Target, a PIN domain-containing protein from Cyanophyceae: MNQVIILDTGPLGLVTNPKLSPESIECARWLQNHINSGSRVIIPEIADYEVRRELLRANKIKGIARLDDLAKFLEYLPITTTAMQKAA

Starting nanobody: QVQLQESGGGLVQAGGSLRLSCAASGFTSGIDYMGWYRQAPGKEREFVAWIIDDGDTAYADSVKGRFTISRDNAKNTVYLQMNSLKPEDTAVYYCARILLRDNSPGPYWGQGTQVTVSS

The site is mostly helical. The target's Leu20, Ile25, Ala28, Leu31 and Leu70 offer nonpolar surface, bordered by polar Gln32 and positively charged Lys62 and Arg66. The nanobody meets it with all three binding loops, CDR1 to CDR3. Numbering runs sequentially along each chain, not by an antibody scheme.

All structures and outcomes here are computed, not measured. Each candidate makes one swap in the working design, the best one so far.

The first swap is D56W, in CDR2, where the aspartate rests against the target's Pro18. The candidate ranks far lower, with no reliable binding pose. Tryptophan may be too bulky here, and it removes a negative charge near a positive patch.

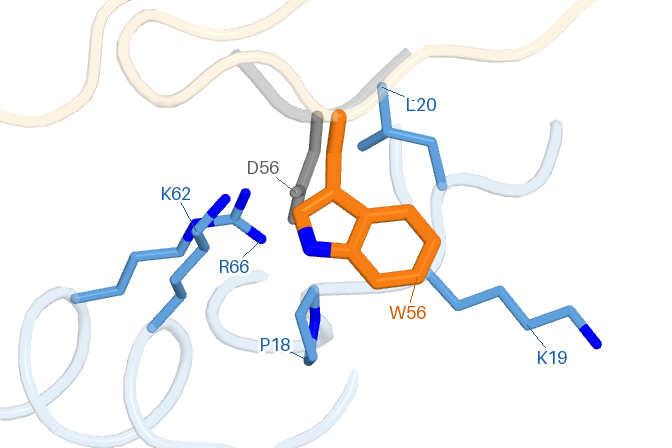
D56W, with the old side chain in gray, the new one in orange, and target residues including Pro18, Lys62 and Arg66 in blue. Each close-up shows one of several predicted models, with close polar atoms joined by dashes; the description keeps to bonds found in a majority of the models.

G106Y replaces a CDR3 glycine that just brushes the target's Gln32 and Asn36. It ranks much lower, and the nanobody's placement becomes uncertain. The loop may need glycine's small size or backbone freedom.

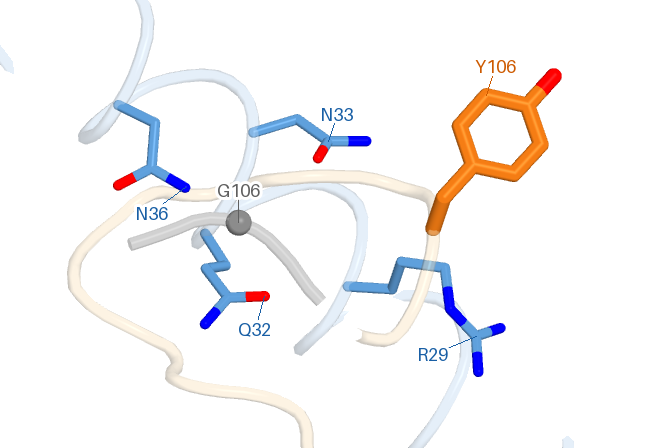
G106Y overlaid on the earlier pose, near target Arg29, Gln32, Asn33 and Asn36.

Next door, P105E changes a proline that also grazes the target's Gln32 and Asn36. The ranking holds about level. Glutamate hardly reaches Asn36, and although the binder's Asp54 gains a backbone hydrogen bond to target Lys62, the swap is not kept. This side chain seems to contribute little.

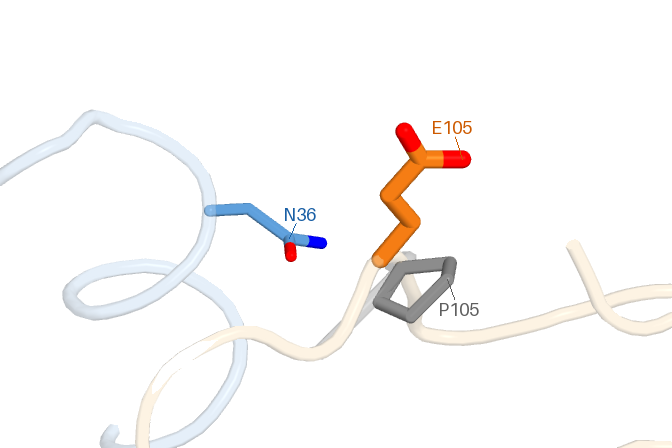
P105E beside the target's Asn36.

I51F puts a ring in place of a CDR2 isoleucine in faint contact with the target's Leu20. This candidate ranks far lower and yields no trustworthy pose. The position usually faces a nanobody's core, so a ring may disturb the loop's support.

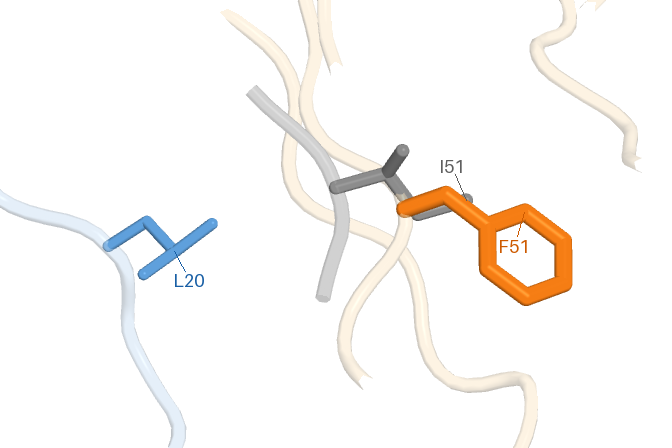
I51F beside the target's Leu20.

I51Y tries tyrosine in place of the same isoleucine. It ranks lower, again without a dependable pose. Both results suggest that rings fit poorly here, though the contacts don't explain why tyrosine costs less.

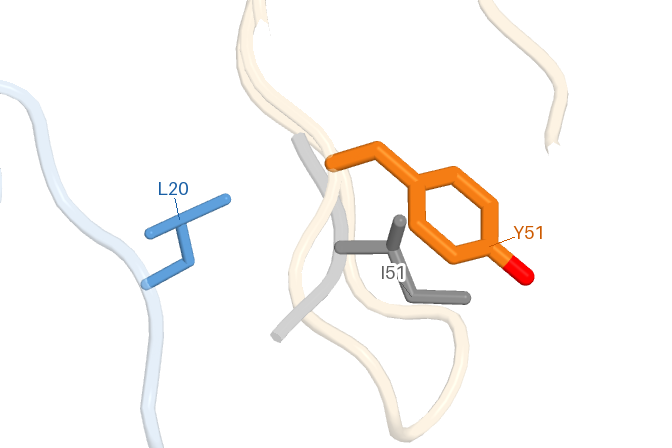
I51Y beside the target's Leu20.

In CDR3, L99G removes the side chain of a leucine whose backbone hydrogen-bonds to the target's Gln32. The result ranks lower, and its pose is uncertain. Glycine could make the same bond, so the likelier problem is a floppier loop.

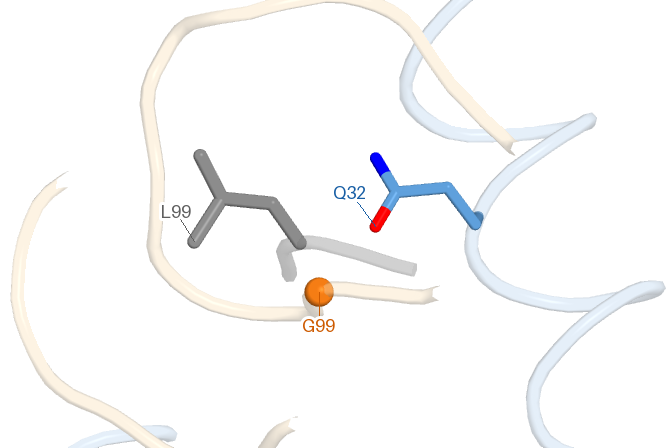
L99G next to the target's Gln32.

L100K puts lysine where leucine sits against the target's Ala28, Leu31 and Gln32. It ranks far lower, and no convincing complex emerges. Burying a charge against this largely nonpolar patch is probably costly.

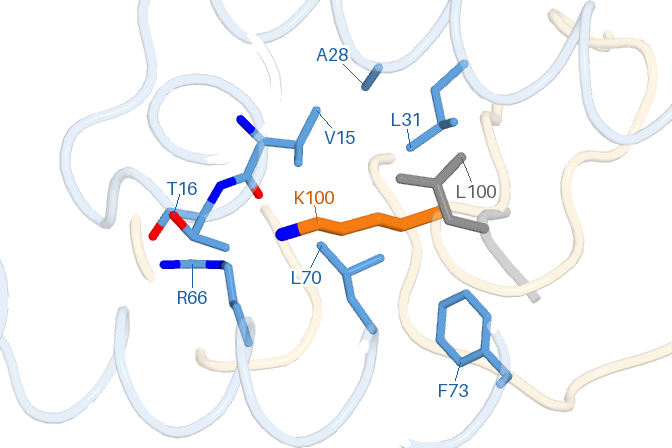
L100K overlaid on the earlier pose, among target residues including Ala28, Leu31 and Leu70.

I52D brings an acid to CDR2, where isoleucine lies against the target's Leu20 and Arg66. The candidate ranks about the same. Aspartate forms salt bridges with target Lys62 and Arg66, and the binder's framework gains contacts, but its Tyr33 loses a hydrogen bond to the backbone of target Val15. Gains and losses appear to cancel, and isoleucine stays.

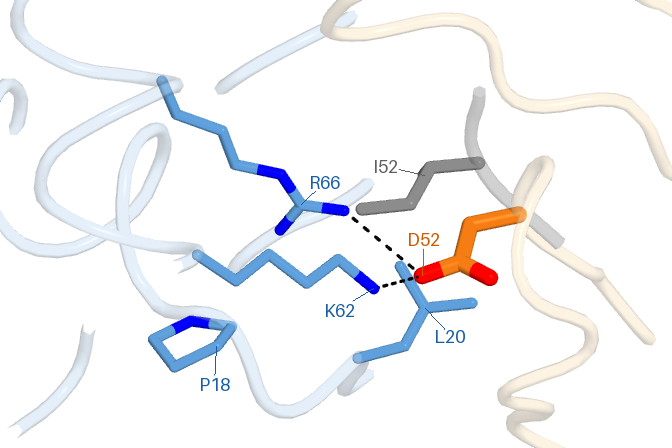
I52D with the target's Pro18, Leu20, Lys62 and Arg66.

L100G returns to the leucine that meets the target's Ala28, Leu31 and Gln32. It ranks far lower, leaving the pose in doubt. Glycine adds no charge, so losing leucine's packing, perhaps along with some loop stiffness, seems damaging in itself.

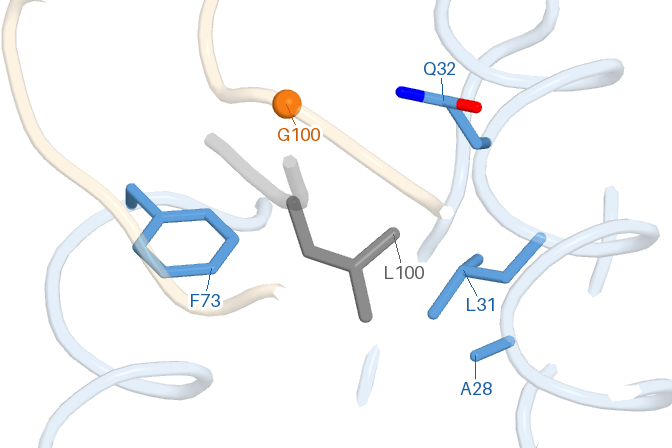
L100G overlaid on the earlier pose, with target Ala28, Leu31, Gln32 and Phe73.

S104I exchanges a CDR3 serine that hydrogen-bonds to the target's Gln32. This one ranks lower and cannot be placed with confidence. Isoleucine has no hydroxyl to offer, and its branched bulk may crowd a polar spot.

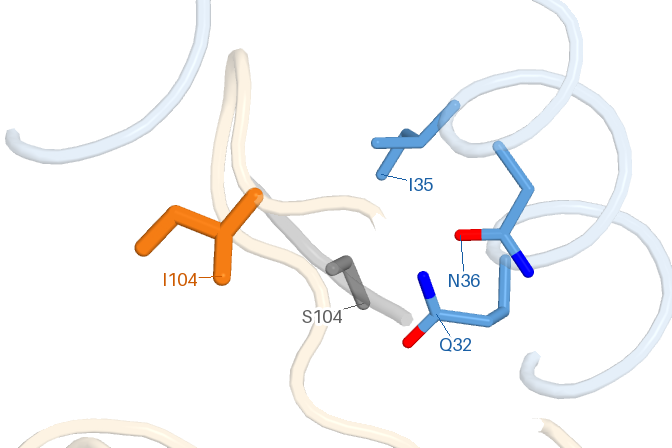
S104I near the target's Gln32, Ile35 and Asn36.

In CDR1, Y33N replaces a tyrosine that lies across the target's Leu20, Ile25 and Ala28 and hydrogen-bonds to the backbone of Val15. The candidate lands far lower, without a reliable pose. The missing ring probably matters most, since I52D loses that hydrogen bond and holds its rank.

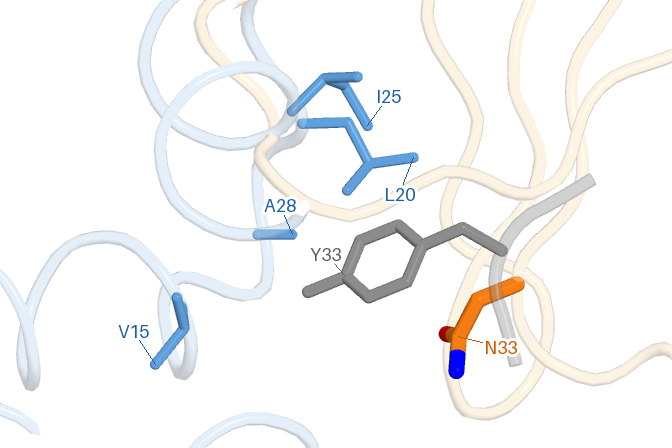
Y33N overlaid on the earlier pose, with target Val15, Leu20, Ile25 and Ala28.

I31F enlarges a CDR1 residue nestled against the target's Arg66 and Leu70. It ranks lower. Phenylalanine keeps both partners, and the binder's Arg101 gains contact with target Asp69, so the contacts offer no clear explanation.

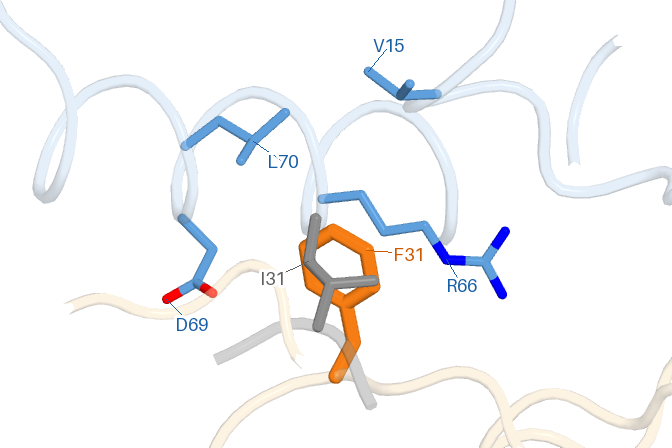
I31F with the target's Val15, Arg66, Asp69 and Leu70.

G106P revisits the glycine that skims the target's Gln32 and Asn36. The result ranks far lower, with no settled pose. Proline and tyrosine are very different, so their shared outcome suggests a backbone shape or tight space that favors glycine.

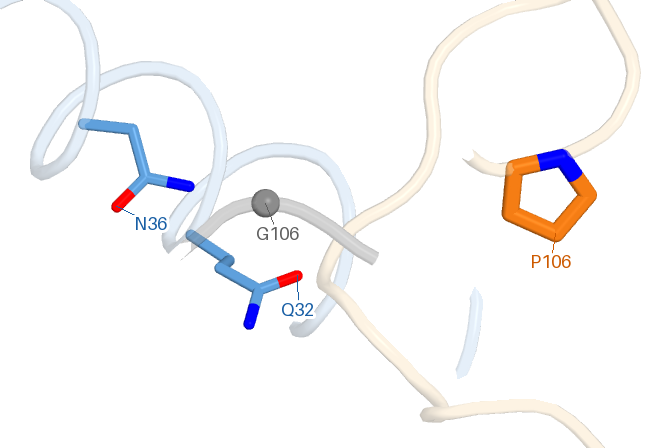
G106P overlaid on the earlier pose, beside target Gln32 and Asn36.

D102R reverses the charge of a CDR3 aspartate that scarcely reaches the target's Ile35 and Phe73. It ranks higher and becomes the working design. Arginine lies along target Phe73, Leu74 and Glu75, forms a backbone-to-backbone hydrogen bond with Phe73, and bonds to the backbone of Leu74. Elsewhere, the binder's Phe47 meets target Pro22 and Ile25, and its Ala58 meets target Ser21. The long side chain likely helps anchor the loop, and its charge may suit Glu75.

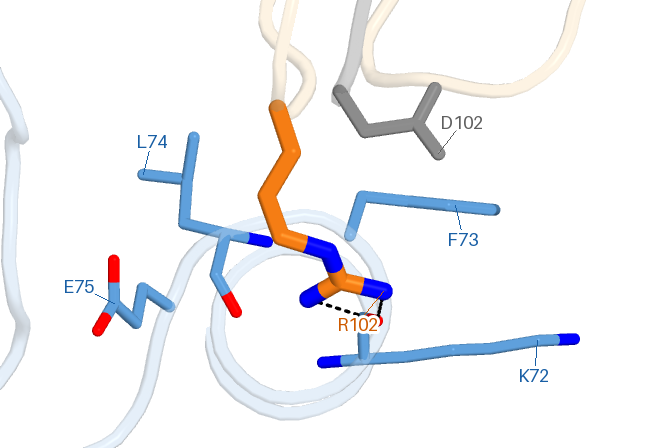
D102R with the target's Lys72, Phe73, Leu74 and Glu75.

A58L lengthens that CDR2 alanine, which now touches the target's Leu20 and Ser21. The candidate ranks higher, so Leu58 is carried forward with Arg102. Leucine keeps both contacts and reaches target Pro22, while the binder's Phe47 lets go of Pro22 and Ile25. Fuller coverage of this target loop plausibly outweighs the loss.

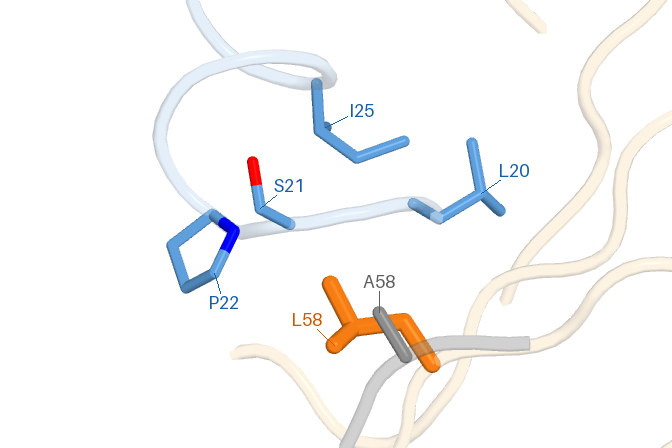
A58L with the target's Leu20, Ser21, Pro22 and Ile25.

S29D adds a charge in CDR1, where serine now leans on the target's Phe73. The ranking is essentially unchanged, and serine stays. Aspartate keeps the contact, while the binder's Ile31 gains packing against Phe73 and its Arg102 loses it, apparently an even trade.

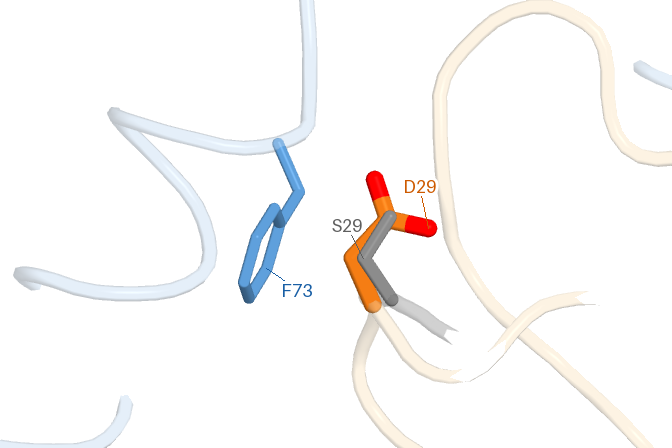
S29D beside the target's Phe73.

N103S shortens a CDR3 asparagine in glancing contact with the target's Ile35. It ranks lower. Serine touches Ile35 just as lightly, and the binder's Asp54 gains contact with target Lys62, but its Gly106 loses a backbone hydrogen bond to target Asn36. The asparagine may help by shaping the loop.

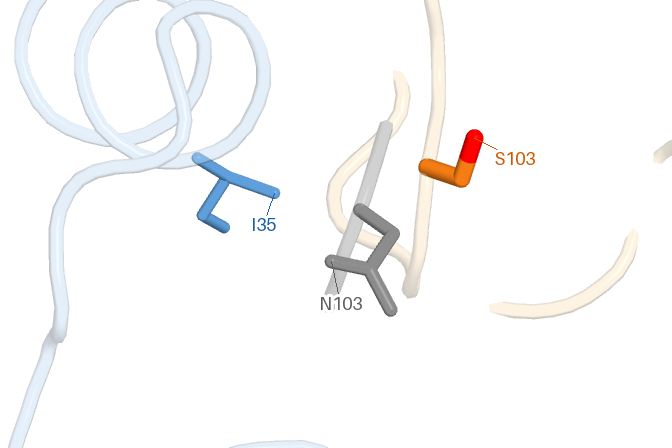
N103S beside the target's Ile35.

L99F replaces a leucine that by now only grazes the target's Gln32. It ranks about level and is not kept. The new residue's backbone hydrogen-bonds to Gln32, and target Arg66 trades the binder's Ile52 and Asp54 for its Tyr33 and Asp53. Together with L99G, this suggests that the position needs some bulk but tolerates different shapes.

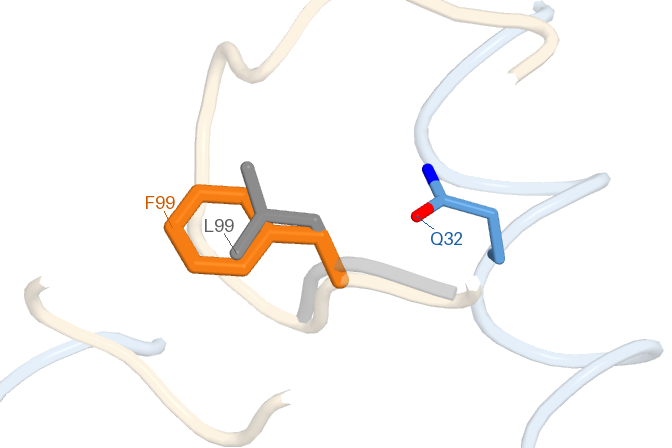
L99F next to the target's Gln32.

L100Q puts a polar side chain of similar size in place of the leucine, which now contacts the target's Ala28, Leu31, Gln32 and Leu70. The candidate ranks far lower. Glutamine still meets Ala28 and Leu31 and even hydrogen-bonds to Ala28's backbone, but gives up the other two. Among other shifts, the binder's Arg102 loses its bond to target Leu74. As with lysine and glycine, the likely cost is the loss of a good hydrophobic fit.

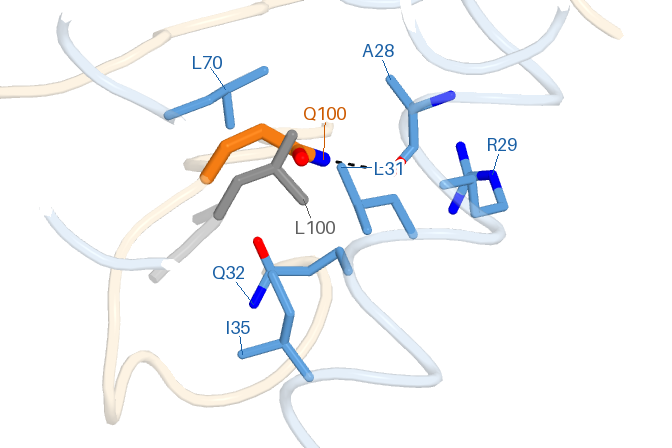
L100Q among target residues including Ala28, Leu31, Gln32 and Leu70.

The best design overall carries D102R and A58L. It ranks far higher than the start and has a confidently predicted interface.

Final sequence: QVQLQESGGGLVQAGGSLRLSCAASGFTSGIDYMGWYRQAPGKEREFVAWIIDDGDTLYADSVKGRFTISRDNAKNTVYLQMNSLKPEDTAVYYCARILLRRNSPGPYWGQGTQVTVSS

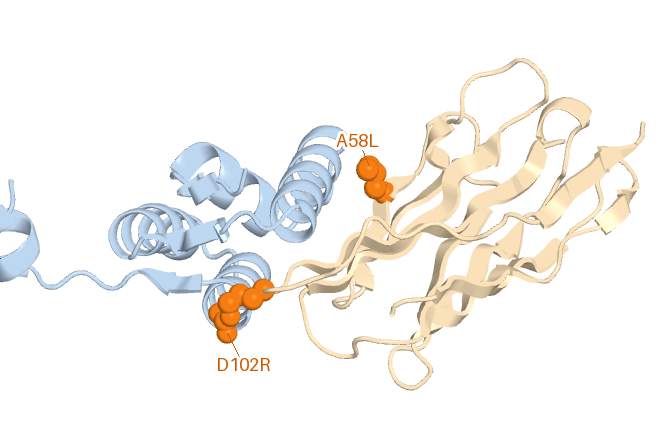
The whole final complex, with the target in pale blue, the binder in pale orange, and the D102R and A58L side chains as orange spheres.

Against this target, the predictions favor a hydrophobic center: the binder's Leu100 against target Ala28, Leu31 and Leu70, and its Tyr33 ring across target Leu20, Ile25 and Ala28. At the edges, they favor arginine at binder position 102, reaching the backbone of target Phe73 and Leu74, and leucine at 58, covering target Leu20 through Pro22. The binder's acidic Asp54 and Asp56 pair with target Arg66, while its position 52 accepts either isoleucine or aspartate.

The predictions also favor keeping the binder residues that seem to shape its loops: Ile51, Asn103, Ser104, Gly106 and a bulky residue at 99. The swaps they argue against are aromatic rings at 31, 51 or 56, a small polar residue at 33, and a charged, polar or missing side chain at 100.